# Mutating a minibinder against a Deinococcus SCP2 domain-containing protein

The target was an SCP2 domain-containing protein from Deinococcus, possibly a single domain of it.

Target sequence: MAESHLGWAAGVSPLPFQNGEELEDLLTRVFQKAADPGPVQGRLALTFAIHAPDAWLRVDGRDGHAASLSRGQSARDASSDLTFAMSGETAHAFWRGELNPVAAITAGKLKLSGPLLRALALAPGLAKVQAAYRAETGGE

Starting binder sequence: RNERRWEFTRRLREYLKRNAGMSDEEVDEFLEALEEADDEEELRDFFALLAFWAAARSNAEDAEEYKEAALDFFAEFRAVFKADQ

Folding the sequences together gives this model.
Amino acid sequence: MAESHLGWAAGVSPLPFQNGEELEDLLTRVFQKAADPGPVQGRLALTFAIHAPDAWLRVDGRDGHAASLSRGQSARDASSDLTFAMSGETAHAFWRGELNPVAAITAGKLKLSGPLLRALALAPGLAKVQAAYRAETGGE
Amino acid sequence: RNERRWEFTRRLREYLKRNAGMSDEEVDEFLEALEEADDEEELRDFFALLAFWAAARSNAEDAEEYKEAALDFFAEFRAVFKADQ
């Protein structure tokens, strides 16, 4: 019996971040660990625009060679092909593999901007990102 | 109108439950959002998201199949629900 009991109480898991800086730190580690080729293969720049807490992460694969990461103001100010807007709680549930994004968008929990058919390039790598997120937050 | 809409809705519901892991309530909300969408790009985006999620839930070799299915549903939705405008 171990730390894995953190999520059993009341059906609510504590968030692994208390502010935007912690969330941006976490997401940076997640995307570095995942090494998801999708943004590069799709030549896509993505922005995750999170609120409650406010956080910005940008993954830029536009040049087709290597993805670069940016965060905070520079991520917020840069243009991207796809933007995903959500709360920190929604982001946590999604990257834990606990949230259906189709249901989330219809419930107003997720907003997407940009040419979403291009997002299909990201589908094969989603499991890698989610596995990295679980390793960084709930492998405990 | 009613027969074609009913049959389309039935097929899409089964597809969403099987391939997107949605409950009947979630499907109802999705269908309502589709009917309320006035912007063709917004409507296309709903089906693009469906393709993404269905593909993500399967192995990567099936991604094109899910794209094609979603685009077929999008085109048929437009024909059955929006062409009367």

All structures and outcomes described here were computed from models of the binding interface, and none was measured.

## 1. F52→S and A63→P

In the starting binder, F52 on helix 3 lay against target L122, A123 and L126, while loop residue A63 had no steady partner. With serine and proline in their places, predicted binding was far weaker. The binder could not be placed reliably on the target. Replacing a large ring with a small polar group probably left a hydrophobic patch uncovered, although the proline's share could not be separated.

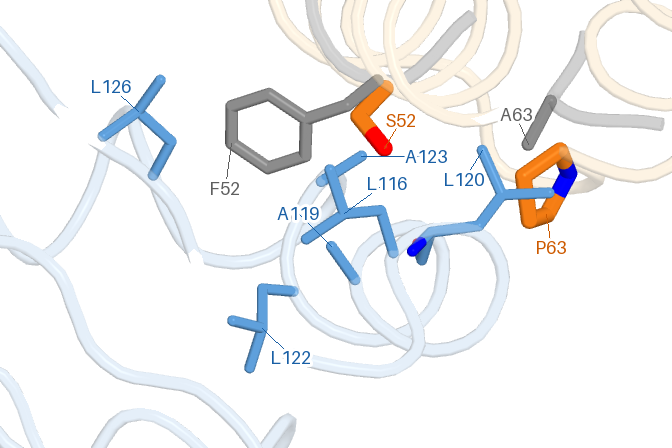
F52→S and A63→P near target L120, L122, A123 and L126, with old side chains in gray, new ones in orange and target residues in blue. Dashes in these pictures mark polar contacts in a single prediction; some don't hold up in repeat predictions, and the text doesn't count them.

## 2. E29→T and A33→T

Binder E29 and A33, both on helix 2 and only grazing target T106, became threonines. This variant was predicted to bind worse than the starting design. T33 rested more fully against T106 and T29 stayed marginal, but binder L49 lost target P101 and L112. Two β-branched residues, which suit helices poorly, may have disturbed the nearby packing.

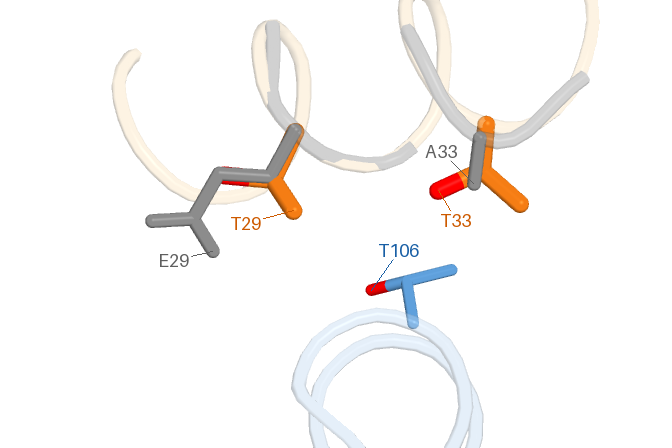
E29→T and A33→T beside target T106.

## 3. F52→W

Tryptophan replaced binder F52, the ring covering target L122, A123 and L126. Predicted binding was about the same, and the starting design remained the running best. W52 reached target F94, P101, A119 and L120, keeping A123 and L126 but not L122. Meanwhile, binder F46 lost target I105, and binder L49 lost target P101 and L112. The larger ring's gains were apparently offset along the helix.

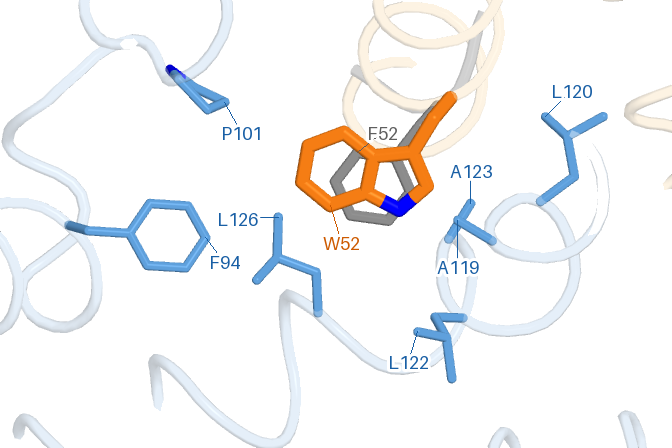
F52→W among target F94, P101, A119, L120, L122, A123 and L126.

## 4. F30→L and F52→A

Two binder rings were replaced: F30 on helix 2, which touched target V102 and T106, and F52, over target L122, A123 and L126. The calculation strongly disfavored the pair. It gave no trustworthy bound arrangement from which to read contacts. As in step 1, losing the ring at 52 was a plausible cause, though F30→L may have contributed.

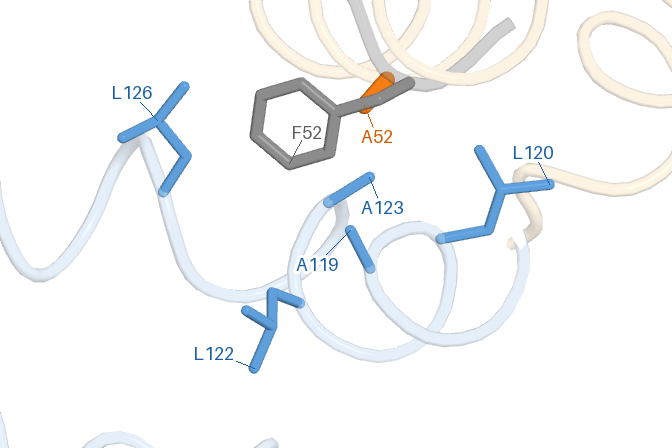
F52→A with target A119, L120, L122, A123 and L126.

## 5. F46→Y and A63→P

Binder F46, on helix 3 against target I105, became tyrosine, and the unengaged loop residue A63 became proline. The design was predicted to bind better and became the running best, with both mutations carried forward. Y46 kept I105, and P63 made a new contact with target L120. Proline may have stiffened the loop while adding nonpolar surface, and tyrosine preserved the aromatic packing, but neither was tested alone. The result also pointed to F52→S as the likelier problem in step 1.

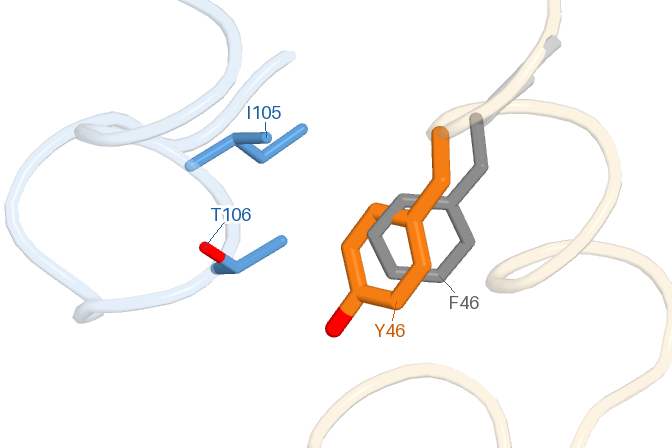
F46→Y next to target I105 and T106.

## 6. L49→W and L50→I

On binder helix 3, L49 sat among target P101, V102, I105 and L112, while L50 only brushed V102. Mutating them to tryptophan and isoleucine gave a design that underperformed the running best in silico. W49 added target F84, L110 and L116 but gave up V102, and I50 remained peripheral. Wider contact did not mean a better fit, perhaps because the indole crowded the site or isoleucine strained the helix.

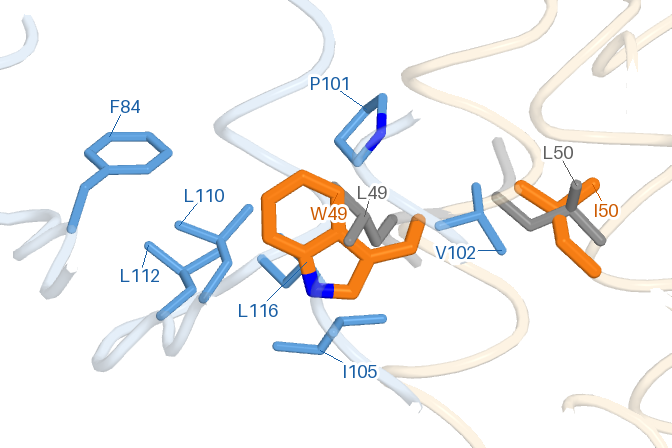
L49→W and L50→I amid target F84, P101, V102, I105, L110, L112 and L116.

## 7. A51→L

Binder A51, on helix 3 and just within reach of target L120, was enlarged to leucine. This single mutation was predicted to destabilize the complex severely. No dependable placement of the binder emerged. The position probably had little room, so leucine may have collided with the target or with the binder's own helices.

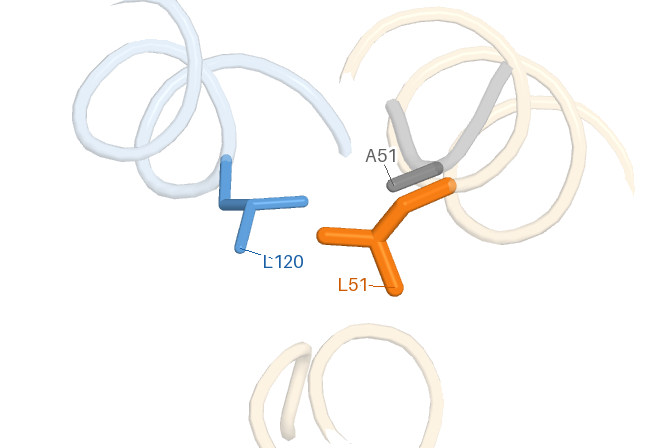
A51→L beside target L120.

## 8. E29→Y and A56→I

Tyrosine replaced binder E29, at the edge of target T106, and isoleucine replaced A56, which lay on helix 3 against target A123 and L126. Predicted binding was much weaker. The model did not settle on a convincing complex. Isoleucine may have been too bulky where alanine allowed a close approach, though the tyrosine could not be ruled out.

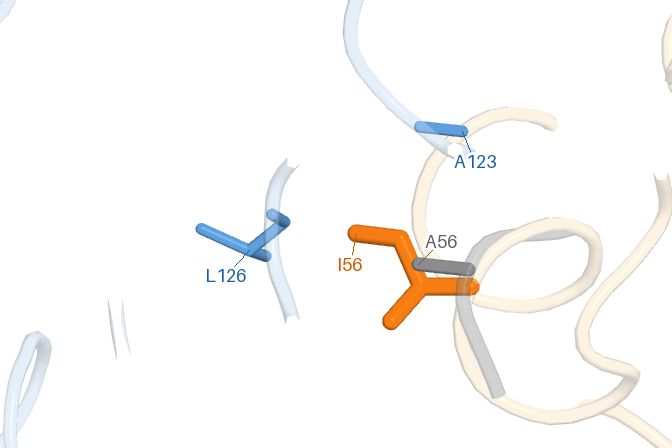
A56→I facing target A123 and L126.

## 9. M22→R and K67→R

Binder M22, in a loop touching target V102, and K67, on helix 4 touching target L120, both became arginine. The variant was predicted to bind far worse. Its position on the target was uncertain. Putting a charge where methionine had met a valine seemed the likelier cause, since K67→R was conservative, but the two were not separated.

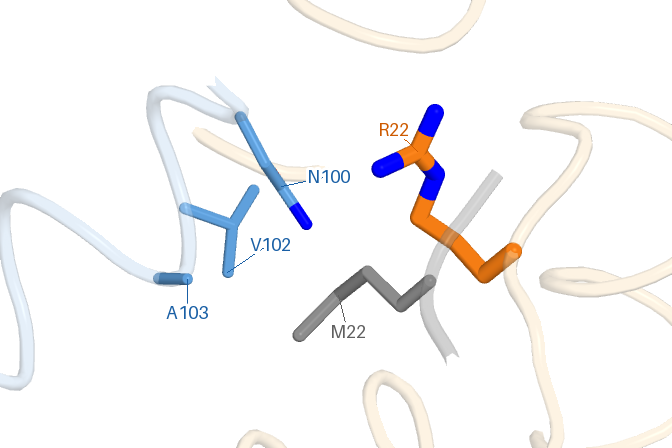
M22→R near target N100, V102 and A103.

## 10. E26→H and P63→R

Binder E26 on helix 2 contacted target A103, and P63 contacted target L120. Histidine and arginine at these positions left predicted binding essentially unchanged, and neither was kept. H26 still met A103, R63 lay against target P124 instead of L120, and binder W53 lost its hydrogen bond to target N100. Both positions appeared tolerant, unless opposing effects cancelled.

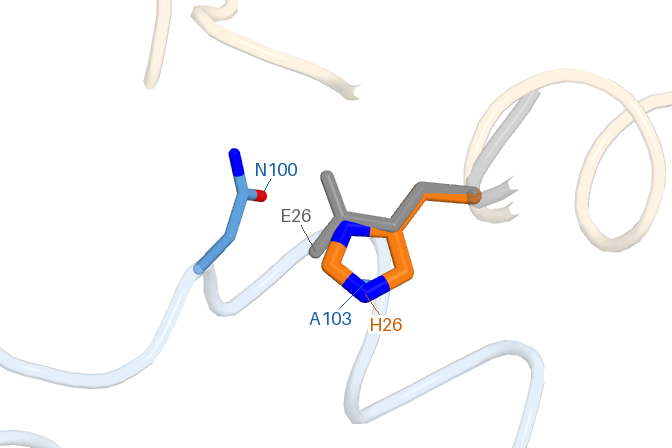
E26→H with target N100 and A103.

## 11. D45→S and P63→V

Serine replaced binder D45, on helix 3 against target L116, and valine replaced P63 at target L120. The calculation showed no clear preference, so the running best stood. S45 only skimmed target I105 and L116, while V63 retained L120. Valine could apparently supply the same nonpolar contact as proline, and the aspartate's packing seemed to matter little.

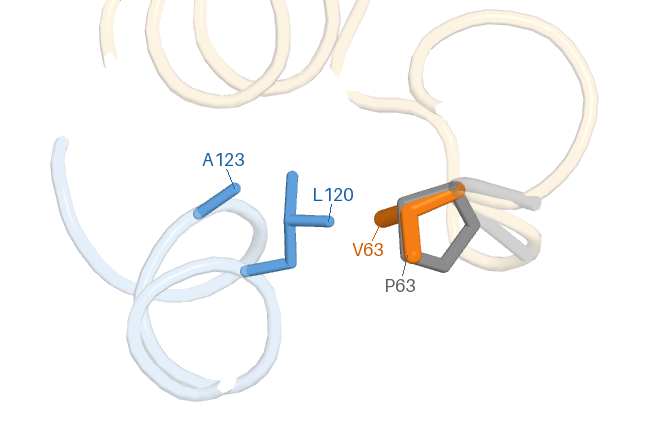
P63→V near target L120 and A123.

## 12. D45→Y and F52→V

Binder D45, beside target L116, became tyrosine, while F52, over target L122, A123 and L126, became valine. The pair underperformed by a wide margin in silico. Y45 touched target I105, L112 and L116 and hydrogen-bonded to the L112 backbone. V52 reached only target A119 and L120, and binder L49 lost target P101 and L112. The tyrosine's new contacts probably could not compensate for the patch vacated by F52.

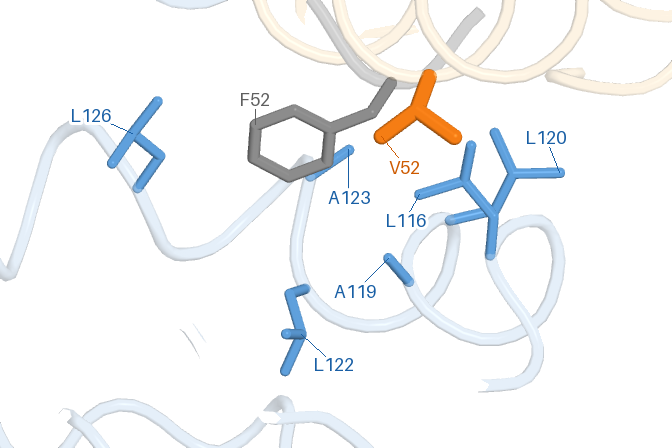
F52→V with target L116, A119, L120, L122, A123 and L126.

## 13. F52→A and A56→V

Binder F52 and A56 shared target A123 and L126, with F52 also touching L122. Shrinking the first to alanine and enlarging the second to valine was predicted to destabilize the complex greatly. A52 made only faint contact with target A119, L120 and A123, V56 kept the partners of A56, and binder L49 lost target L112. Extra bulk one turn away did not appear to substitute for the ring.

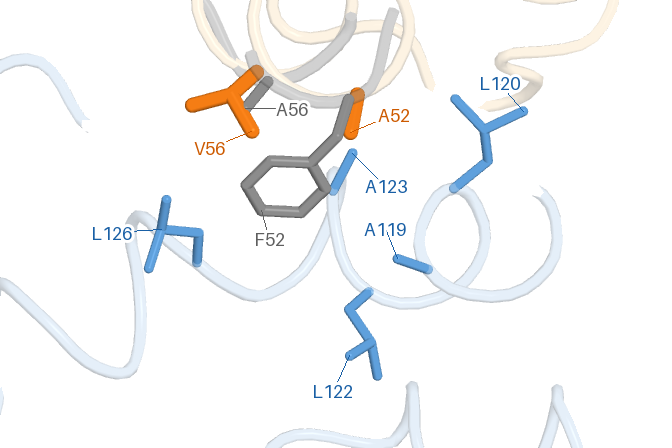
F52→A and A56→V opposite target A119, L120, L122, A123 and L126.

## 14. L49→I

Binder L49, surrounded by target P101, V102, I105 and L112, was exchanged for its isomer isoleucine. Predicted binding was stronger, and I49 joined Y46 and P63 in the running best. It contacted P101, V102 and I105, though not L112 in this model, and binder A51 now rested against target L120. Moving the branch closer to the backbone may have let helix 3 sit more snugly without adding volume.

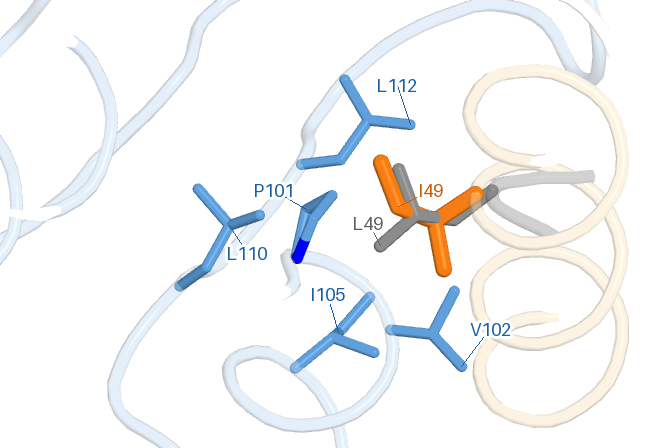
L49→I among target P101, V102, I105, L110 and L112.

## 15. L50→G and E61→D

Binder L50 on helix 3 lightly touched target V102, and loop residue E61 lightly touched target P124. With glycine and aspartate there, the design was predicted to bind much worse. Both contacts stayed marginal, while binder I49 lost target P101 and binder F52 gained target L120. These small shifts hardly explained so large a drop. Glycine may have loosened the helix and removed packing within the binder.

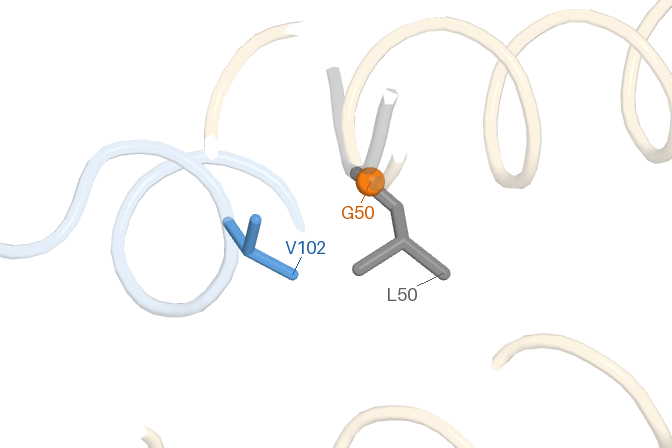
L50→G near target V102.

## 16. E26→Q and E29→A

Two glutamates on binder helix 2 were neutralized: E26, against target A103, and E29, at the fringe of target T106. The variant outperformed the running best in silico and replaced it, with both mutations kept. Q26 and A29 had the same partners as before, so contacts did not account for the gain. Less negative charge beside an uncharged patch, or alanine's preference for helices, may have helped.

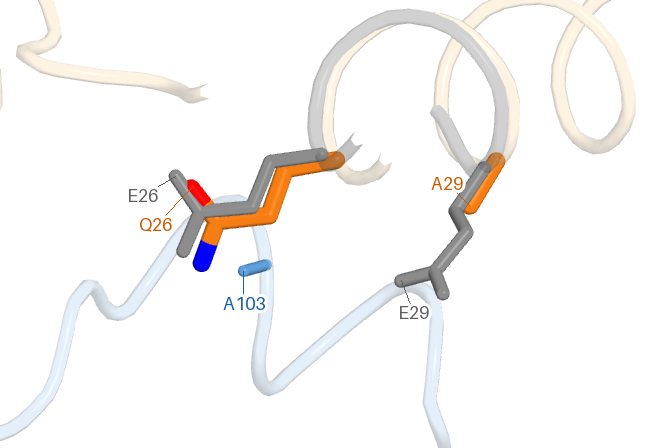
E26→Q and E29→A with target A103.

## 17. F30→L and A56→V

Leucine replaced binder F30, which spanned target V102 and T106, and valine replaced A56 at target A123 and L126. The combination was heavily disfavored by the calculation and was not kept. L30 held only V102, while V56 retained both partners. Binder A33 lost target T106 and binder W53 lost target L126, although binder F52 gained target L120. The smaller residue at 30 may have loosened helix 2 against the target, and valine may have displaced W53.

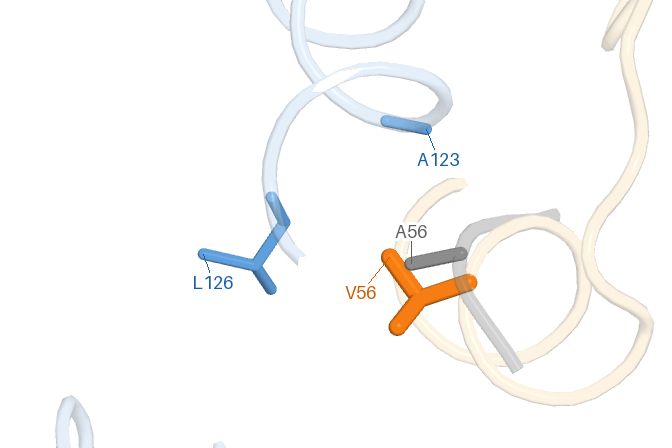
A56→V against target A123 and L126.

## The final design

The best design came from step 16 and carried E26→Q, E29→A, F46→Y, L49→I and A63→P. It was predicted to bind far better than the start, and its interface was modelled with confidence.

Final binder sequence: RNERRWEFTRRLREYLKRNAGMSDEQVDAFLEALEEADDEEELRDYFAILAFWAAARSNAEDPEEYKEAALDFFAEFRAVFKADQ

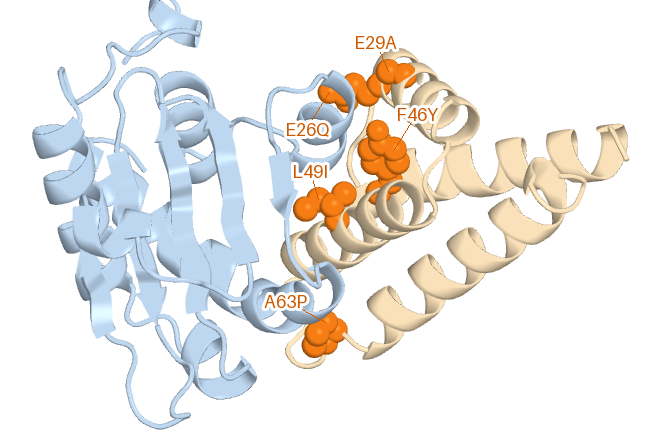
The whole final complex, with the target in pale blue, the binder in pale orange and side chains that differ from the start as orange spheres.

## What the target wanted from a binder

The predictions favored a mostly hydrophobic face centered on binder helix 3. They pointed to an aromatic ring at 52, over target A123 and L126: tryptophan matched phenylalanine, whereas every variant with serine, alanine or valine there fared far worse, each alongside a second mutation. At 49, isoleucine was preferred to leucine against target P101, V102 and I105. Binder Y46 covered target I105 and T106. Binder W53, never mutated, lay against target P101, V102 and L126 and hydrogen-bonded to target N100, as did the backbone of binder A20.

Around this center, the calculation favored designs with nonpolar M22 and F30 at target V102, the neutral pair Q26 and A29, and proline at 63 near target L120, though 63 appeared to accept other residues. It disfavored leucine in place of the small binder A51. On the evidence of paired mutations only, the predictions also argued against β-branched residues at 56, leucine at 30, threonines at 29 and 33, tryptophan at 49, glycine at 50 and arginine at 22.